Client: Which residue stands out at this site? My target is an FHA domain-containing protein from Chloroflexota, and I start from a 64-residue minibinder.

Target sequence: MDAQQQAPIAKLVWLDPFSGKTLEHPIRDGDKLTIGRSASNDIQIAEGHISREHAIIACQDGAFKIDDVGSANGTFINGVQVYGEHGLDIGDEVHLFVSVLKLLSPKGNAATDAARKVSAVAGDRASLRITRGPQQGQIFALLKEEMYIGRSTPSSNWEVALQDPTVSRPHAFLVKEQDQWKLFDLGSINGTAVNNQPVTGGEARKLRDGDRIMFGGTMTVFHTGFPAQLATGQQVQNGQT

Starting binder: MIDYDRVESVKAFLLGPLRKEKLVMVQYKDSDDAEIYRVPKEEMEKVIEEIRSRGLPLEIYPKR

In silico complex, binder last:
Amino acid sequence: MDAQQQAPIAKLVWLDPFSGKTLEHPIRDGDKLTIGRSASNDIQIAEGHISREHAIIACQDGAFKIDDVGSANGTFINGVQVYGEHGLDIGDEVHLFVSVLKLLSPKGNAATDAARKVSAVAGDRASLRITRGPQQGQIFALLKEEMYIGRSTPSSNWEVALQDPTVSRPHAFLVKEQDQWKLFDLGSINGTAVNNQPVTGGEARKLRDGDRIMFGGTMTVFHTGFPAQLATGQQVQNGQT
Amino acid sequence: MIDYDRVESVKAFLLGPLRKEKLVMVQYKDSDDAEIYRVPKEEMEKVIEEIRSRGLPLEIYPKR
């Protein structure tokens, strides 16, 4: 036991998926804590869609960061998917796929540490926003020119991983060609539709801003960029990404 | 490389005439997830012919 242990400057808070109890883990300056499904992590969340080694949260000089270390199903800050290392503020929600951890002050709760507005911005990039289900509100930035969409599993590696048993593995393929996003259904069992019009297998469906896309039972909205609520983060500088 | 001895079924996606690479989606007998191979368009006929010559189930998209 370290008799010189400093006081926590934050905590992570989440619900245990099996007991429903709220769990907490203190964060001290200098900490580097692993998060994942495996018991070898500093913070274990035994939920099947979380990678065995999913992310690392760190605090240095009072600044918090989270680093997605190659997770299968993604890491989201305040609903927006991030890749690699990103900063966090008190009040932020970190989603390891659909499992939510809140970063709070040491004695804080939702009333004292209000979540900030979405700060990770899909700004000048196309995105898919989930509009129904357990991922409602999540935004997948289309950071690759070729993006696979599929049902999430413990081992899946889709760029857009959907928690929906009606979604196939893989289900659909998004590609940007000549500044135009096109959607292909990959022979999915339950189909793909754009604005309620089925996409037949192998058909290239040209996407426009605001198109509603259904993958099986999951509903989404496609944006070409600069959605009004996401325009604020354009000026993110620097060594990120 | 496709491991033809393990193949259960194949779907080939032509993805329109302009793409340089097409997709071949392979369901293996010993896996739950299909594997996706990127195939240069000039090699697609050869790959499809190999699948057919082995008598493997094949679907080509778009369908006629």

Consultant: Phe173, an aromatic residue on a target strand, which meets the binder's Leu15, Arg19 and Leu23. The target also offers Tyr148, Pro170, Phe184 and Leu186 for packing, and Glu146, Glu177 and Arg169 for salt bridges. Every structure and outcome here is a computed estimate, and none is measured.

Client: Is the K11Q variant predicted to bind less well than the starting sequence?

Consultant: Yes, weaker binding is predicted. Lys11, on the binder's first strand, hydrogen-bonds to the backbone of the target's Gly187. With glutamine, the complex has no reliable predicted arrangement. Glutamine can donate hydrogen bonds too, so lysine's reach or charge probably matters. The start remains the parent sequence, on which the next design is built.

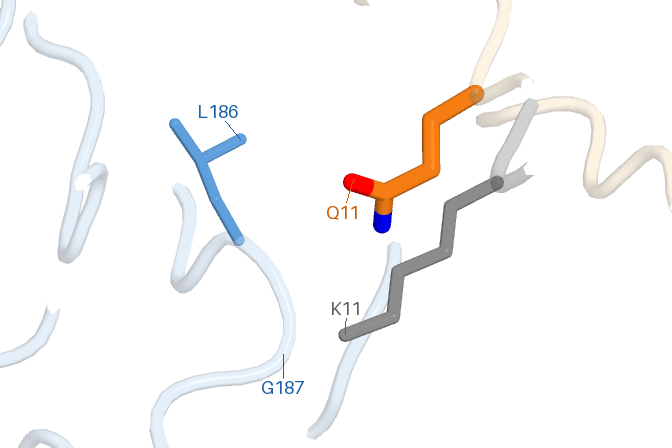
K11Q near the target's Leu186 and Gly187, with the old side chain gray, the new one orange and target residues blue. Throughout, dashed lines are the polar contacts of just the one model drawn; a bond that most other predictions lack is treated as absent in the text.

Client: Is predicted binding preserved, improved or reduced following K11E, L23P and K63N?

Consultant: Greatly reduced, in the prediction. The binder's Lys11 bonds to Gly187, its Leu23 rests against Tyr148 and Phe173 from the second strand, and its Lys63 makes no lasting contact. The variant finds no convincing placement. Glutamate cannot donate lysine's hydrogen bond, and proline tends to disrupt strands, so either could be responsible. None of these is kept.

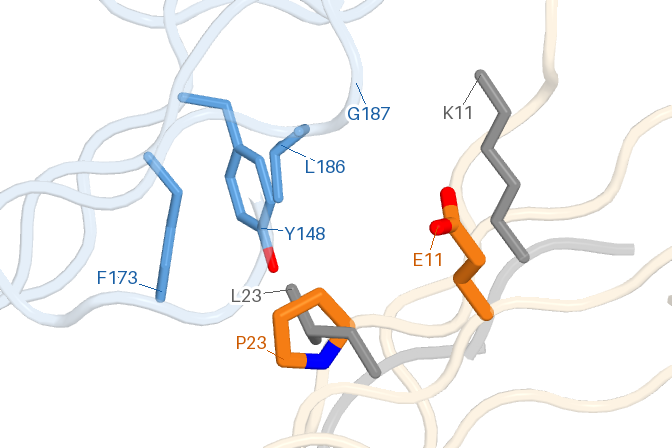
L23P and K11E with the target's Tyr148, Phe173, Leu186 and Gly187.

Client: I'm planning to introduce L14F. What happens to binding?

Consultant: Predicted binding increases. Neither leucine nor phenylalanine at this binder loop position touches the target consistently, but neighboring Phe13, already against the target's Leu186, now also reaches Gly202. The larger ring may adjust how the binder presents its first strand. L14F joins the parent sequence.

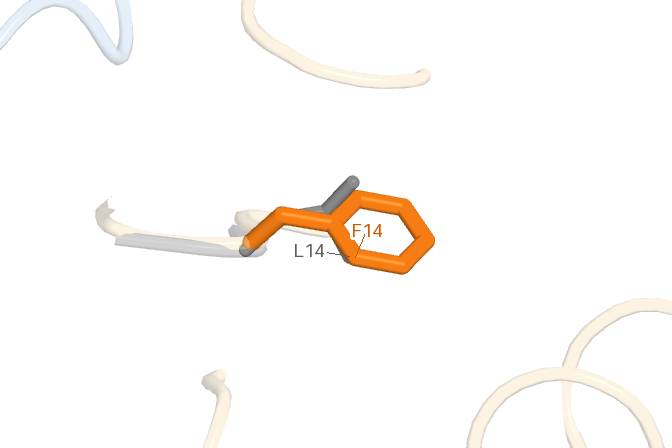
L14F, with no target residue close enough to be drawn.

Client: Are L15N, A34P and I36F together expected to weaken binding?

Consultant: Yes, much weaker binding is expected. In the parent sequence, Leu15 lies against the target's Phe173 and Phe184, Ala34 shares a backbone hydrogen bond with Arg169, and Ile36, on the third strand, covers Tyr148 and Pro170. The variant's position is uncertain. Asparagine is a poor partner for aromatic rings, proline constrains the backbone, and phenylalanine may crowd its neighbors, but their effects cannot be separated. All are dropped.

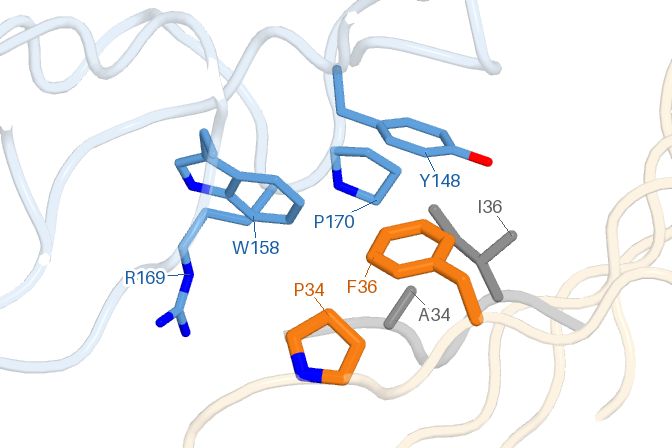
I36F and A34P beside the target's Tyr148, Trp158, Arg169 and Pro170.

Client: Do R19A, L23F and A34N preserve, improve or reduce predicted binding?

Consultant: They sharply reduce predicted binding, leaving no dependable model of the complex. The binder's loop residue Arg19 forms salt bridges with Glu146 and Glu177, which alanine cannot do. Phenylalanine also adds bulk where Leu23 meets Tyr148 and Phe173, and asparagine alters the loop that bonds to Arg169. Lost charge pairing is one plausible cause. The parent sequence stands.

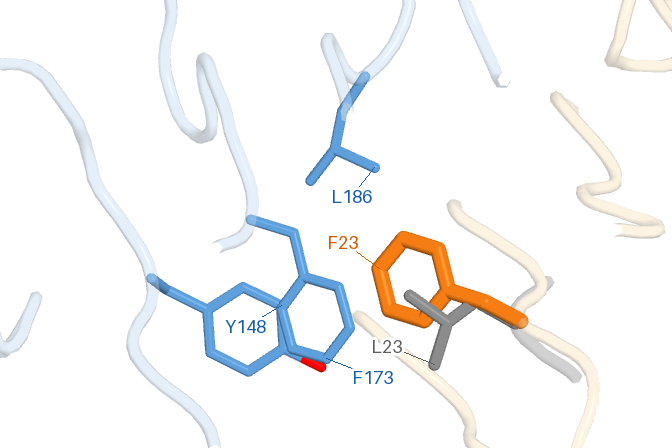
L23F, laid onto the earlier design's pose, with the target's Tyr148, Phe173 and Leu186.

Client: Suppose I introduce F13Y, L15F and K63H. What happens?

Consultant: Modelled binding falls steeply, and the binder no longer docks convincingly. Tyrosine adds a hydroxyl where Phe13 meets the target's Leu186 and Gly202, phenylalanine enlarges the side chain lying against Phe173 and Phe184, and histidine replaces a lysine with no regular partner. Crowding is possible, though no single substitution can be blamed. These are set aside.

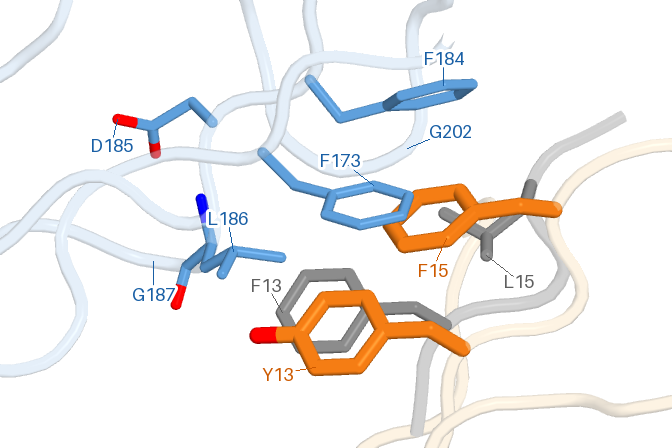
L15F and F13Y with the target's Phe173, Phe184, Leu186, Gly187 and Gly202.

Client: Would a design with D32E, I36M and R38Y be expected to bind less well than the parent sequence?

Consultant: Yes, far weaker binding is predicted. The binder's Asp32 leans on Arg169, Ile36 on Tyr148 and Pro170, and Arg38 pairs with Glu146 from the third strand. Afterward, no placement is trustworthy. Tyrosine removes the positive charge, while glutamate and methionine are longer and more flexible than what they replace. Any of that could contribute, and nothing is carried forward.

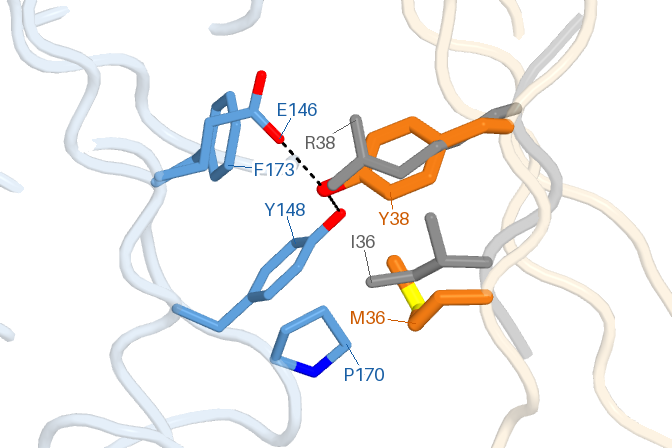
R38Y and I36M near the target's Glu146, Tyr148, Pro170 and Phe173.

Client: Is modelled binding preserved, improved or reduced following M25I?

Consultant: Improved, according to the prediction. Met25, on the binder's second strand, touches the target's Pro170. Isoleucine keeps that contact and adds Leu186, although the binder's Asp32 stops resting on Arg169. A branched, less flexible side chain probably fits this nonpolar patch more snugly, and isoleucine also suits strands. The parent sequence now carries L14F and M25I.

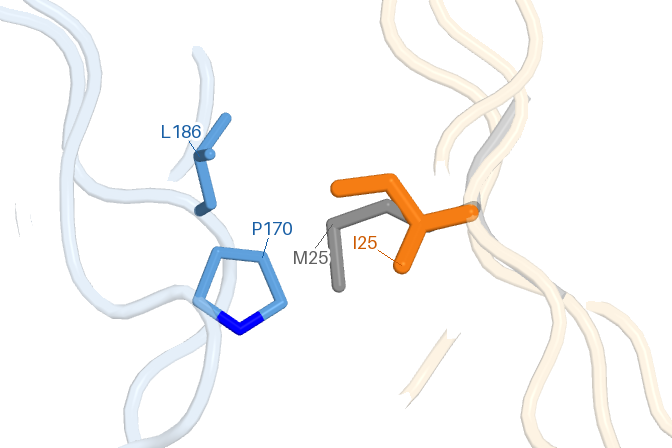
M25I with the target's Pro170 and Leu186.

Client: I'm planning F13V, D33W and A34G. What happens to binding?

Consultant: Expected binding decreases greatly, and the binder's location becomes unclear. Valine shrinks the side chain facing Leu186 and Gly202. Tryptophan removes the salt bridge from the binder's Asp33 to the target's Arg169, and glycine may loosen the loop where Ala34 only grazes Arg169 and Pro170. This design cannot apportion the loss, and it is discarded.

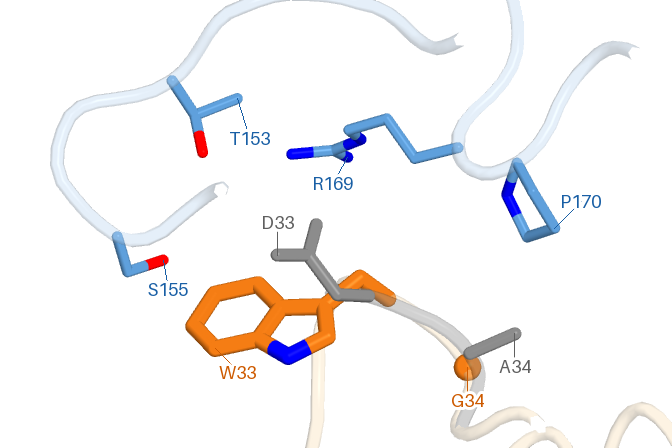
D33W and A34G, laid onto the earlier design's pose, with the target's Thr153, Ser155, Arg169 and Pro170.

Client: Is a design with F13V alone predicted to bind less well than the parent sequence?

Consultant: No, comparable binding is expected. Valine keeps the target's Leu186 but gives up Gly202. Meanwhile the binder's Leu23 trades Phe173 for Leu186, and Asp32 gains a hydrogen bond to Arg169 involving the backbone. The ring therefore seems dispensable, which points to D33W, A34G or the combination as the previous design's problem. The parent sequence keeps Phe13.

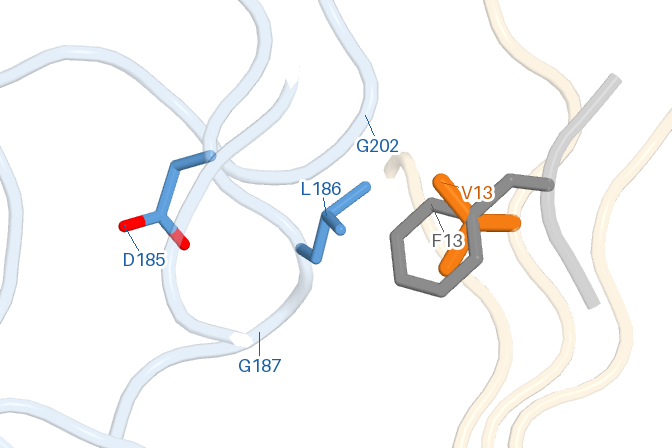
F13V beside the target's Asp185, Leu186, Gly187 and Gly202.

Client: And is predicted binding preserved, improved or reduced following I36V?

Consultant: Preserved, as modelled. Valine still meets the target's Tyr148 but no longer reaches Pro170. It is branched and nonpolar like isoleucine, which apparently suffices here. With no clear gain, Ile36 stays.

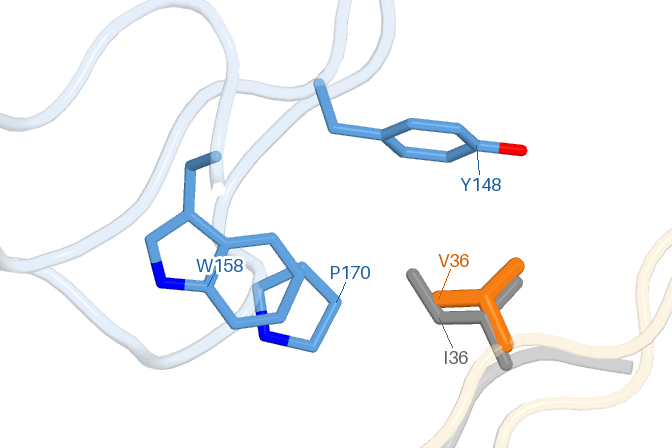
I36V with the target's Tyr148, Trp158 and Pro170.

Client: What happens if I introduce I36H?

Consultant: Predicted binding drops a long way. Histidine also keeps Tyr148 and loses Pro170. The binder's Leu23 shifts from Phe173 to Leu186, and its Pro62 leaves Glu203. Since valine tolerates losing Pro170, and F13V tolerates that Leu23 shift, the likelier trouble is a flat, polar ring in a spot suited to aliphatic side chains. Ile36 stays again.

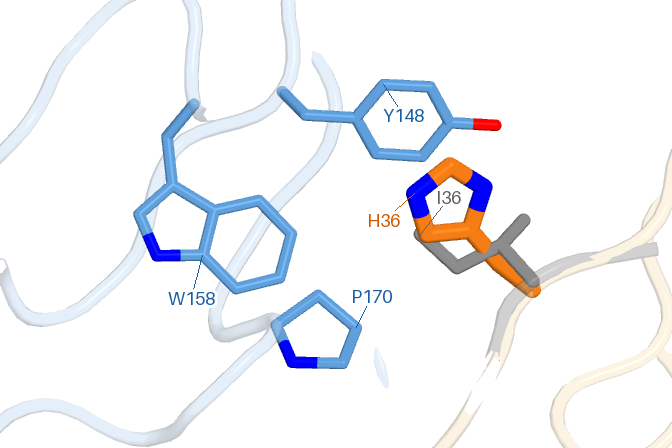
I36H with the target's Tyr148, Trp158 and Pro170.

Client: Is weaker binding expected with A34W, I36F and R38M?

Consultant: Yes, much weaker binding is predicted, with no credible docked structure. Large rings replace Ala34, which just brushes Arg169 and Pro170, and Ile36, which sits against Tyr148 and Pro170. Methionine also removes Arg38's salt bridge to the target's Glu146. Crowding and lost charge may both count. The parent sequence is unchanged.

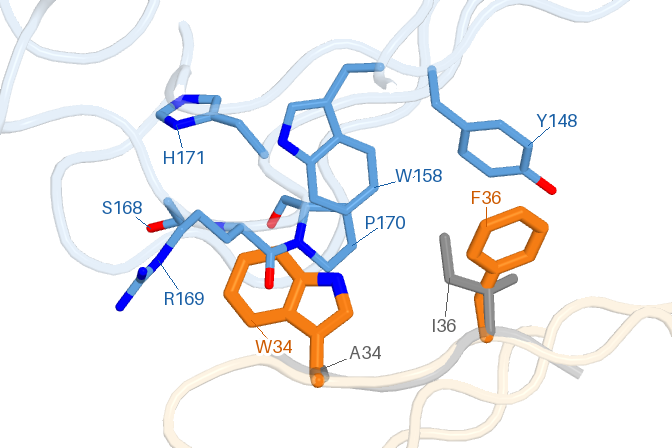
A34W and I36F, laid onto the earlier design's pose, with the target's Tyr148, Trp158, Arg169 and Pro170.

Client: Does R38I by itself preserve, improve or reduce modelled binding?

Consultant: It reduces predicted binding. Arginine pairs with the target's Glu146, whereas isoleucine holds no lasting contact. This isolated substitution suggests that the salt bridge is useful, and its loss may contribute in the tyrosine and methionine variants too. Arg38 is retained.

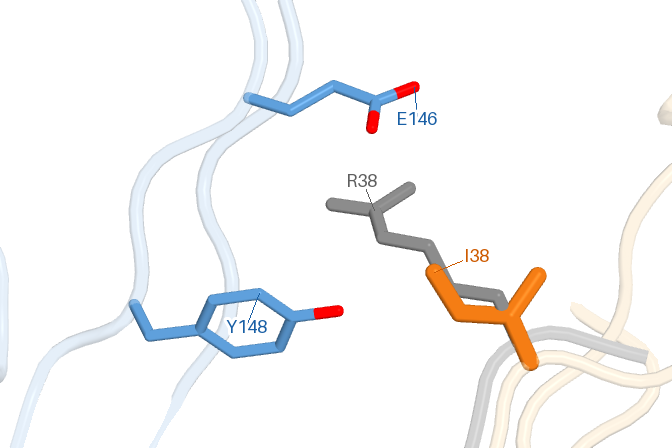
R38I near the target's Glu146 and Tyr148.

Client: I'm planning F13V, L18G and D30G. What happens to binding?

Consultant: Computed binding increases. Val13 again keeps Leu186 and loses Gly202, while the binder's Leu23 gains Leu186 and Asp32 gains its hydrogen bond to Arg169. Binder positions 18 and 30 lie in loops and have no steady target contact before or after. F13V alone is predicted to be neutral, so one or both glycines probably help, perhaps by easing turns or by acting with valine. The contacts do not explain the gain. All are kept.

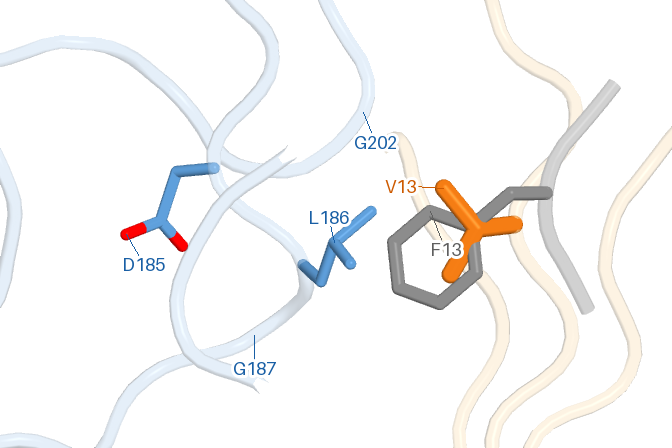
F13V with the target's Asp185, Leu186, Gly187 and Gly202.

Client: Which design is best overall?

Consultant: That last one, carrying F13V, L14F, L18G, M25I and D30G. It has a confidently modelled interface and is predicted to bind far better than the start.

Final sequence: MIDYDRVESVKAVFLGPGRKEKLVIVQYKGSDDAEIYRVPKEEMEKVIEEIRSRGLPLEIYPKR

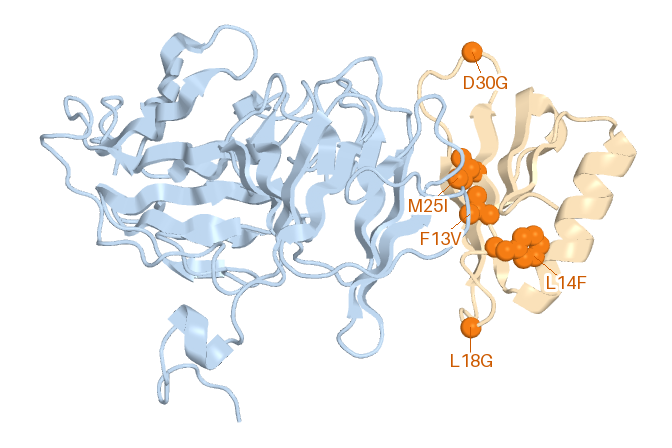
The final complex, with the target pale blue, the binder pale orange and side chains that differ from the start as orange spheres.

Client: So what does this target want from a binder?

Consultant: The predictions favor moderately sized nonpolar side chains along with well-placed charges. The binder's Val13, Leu23 and Ile25 gather on the target's Leu186, with Ile25 also touching Pro170. Leu15 meets Phe173 and Phe184, and Ile36 meets Tyr148 and Pro170, though valine serves about as well at 36. The binder's Tyr61 and Pro62 add packing along the target's Gly201 to Glu203 loop. Away from direct contact, Phe14 is favored, as are Gly18 and Gly30 in combination with Val13.

Among polar contacts, the predictions favor Lys11 for the Gly187 backbone and Arg38 for Glu146, with Arg38 also hydrogen-bonding to Tyr148 in the final design. Arg19 pairs with Glu146 and Glu177, and Asp33 with Arg169, beside Asp32's hydrogen bond. These also look worth keeping, although they are changed only in combination.

The clearest things to avoid are glutamine at binder position 11, histidine at 36 and isoleucine at 38. On less direct evidence, the predictions also disfavor proline at 23 or 34, bulky rings at 15, 23, 33, 34 or 36, and removing the charges that pair with the target's Glu146, Glu177 and Arg169.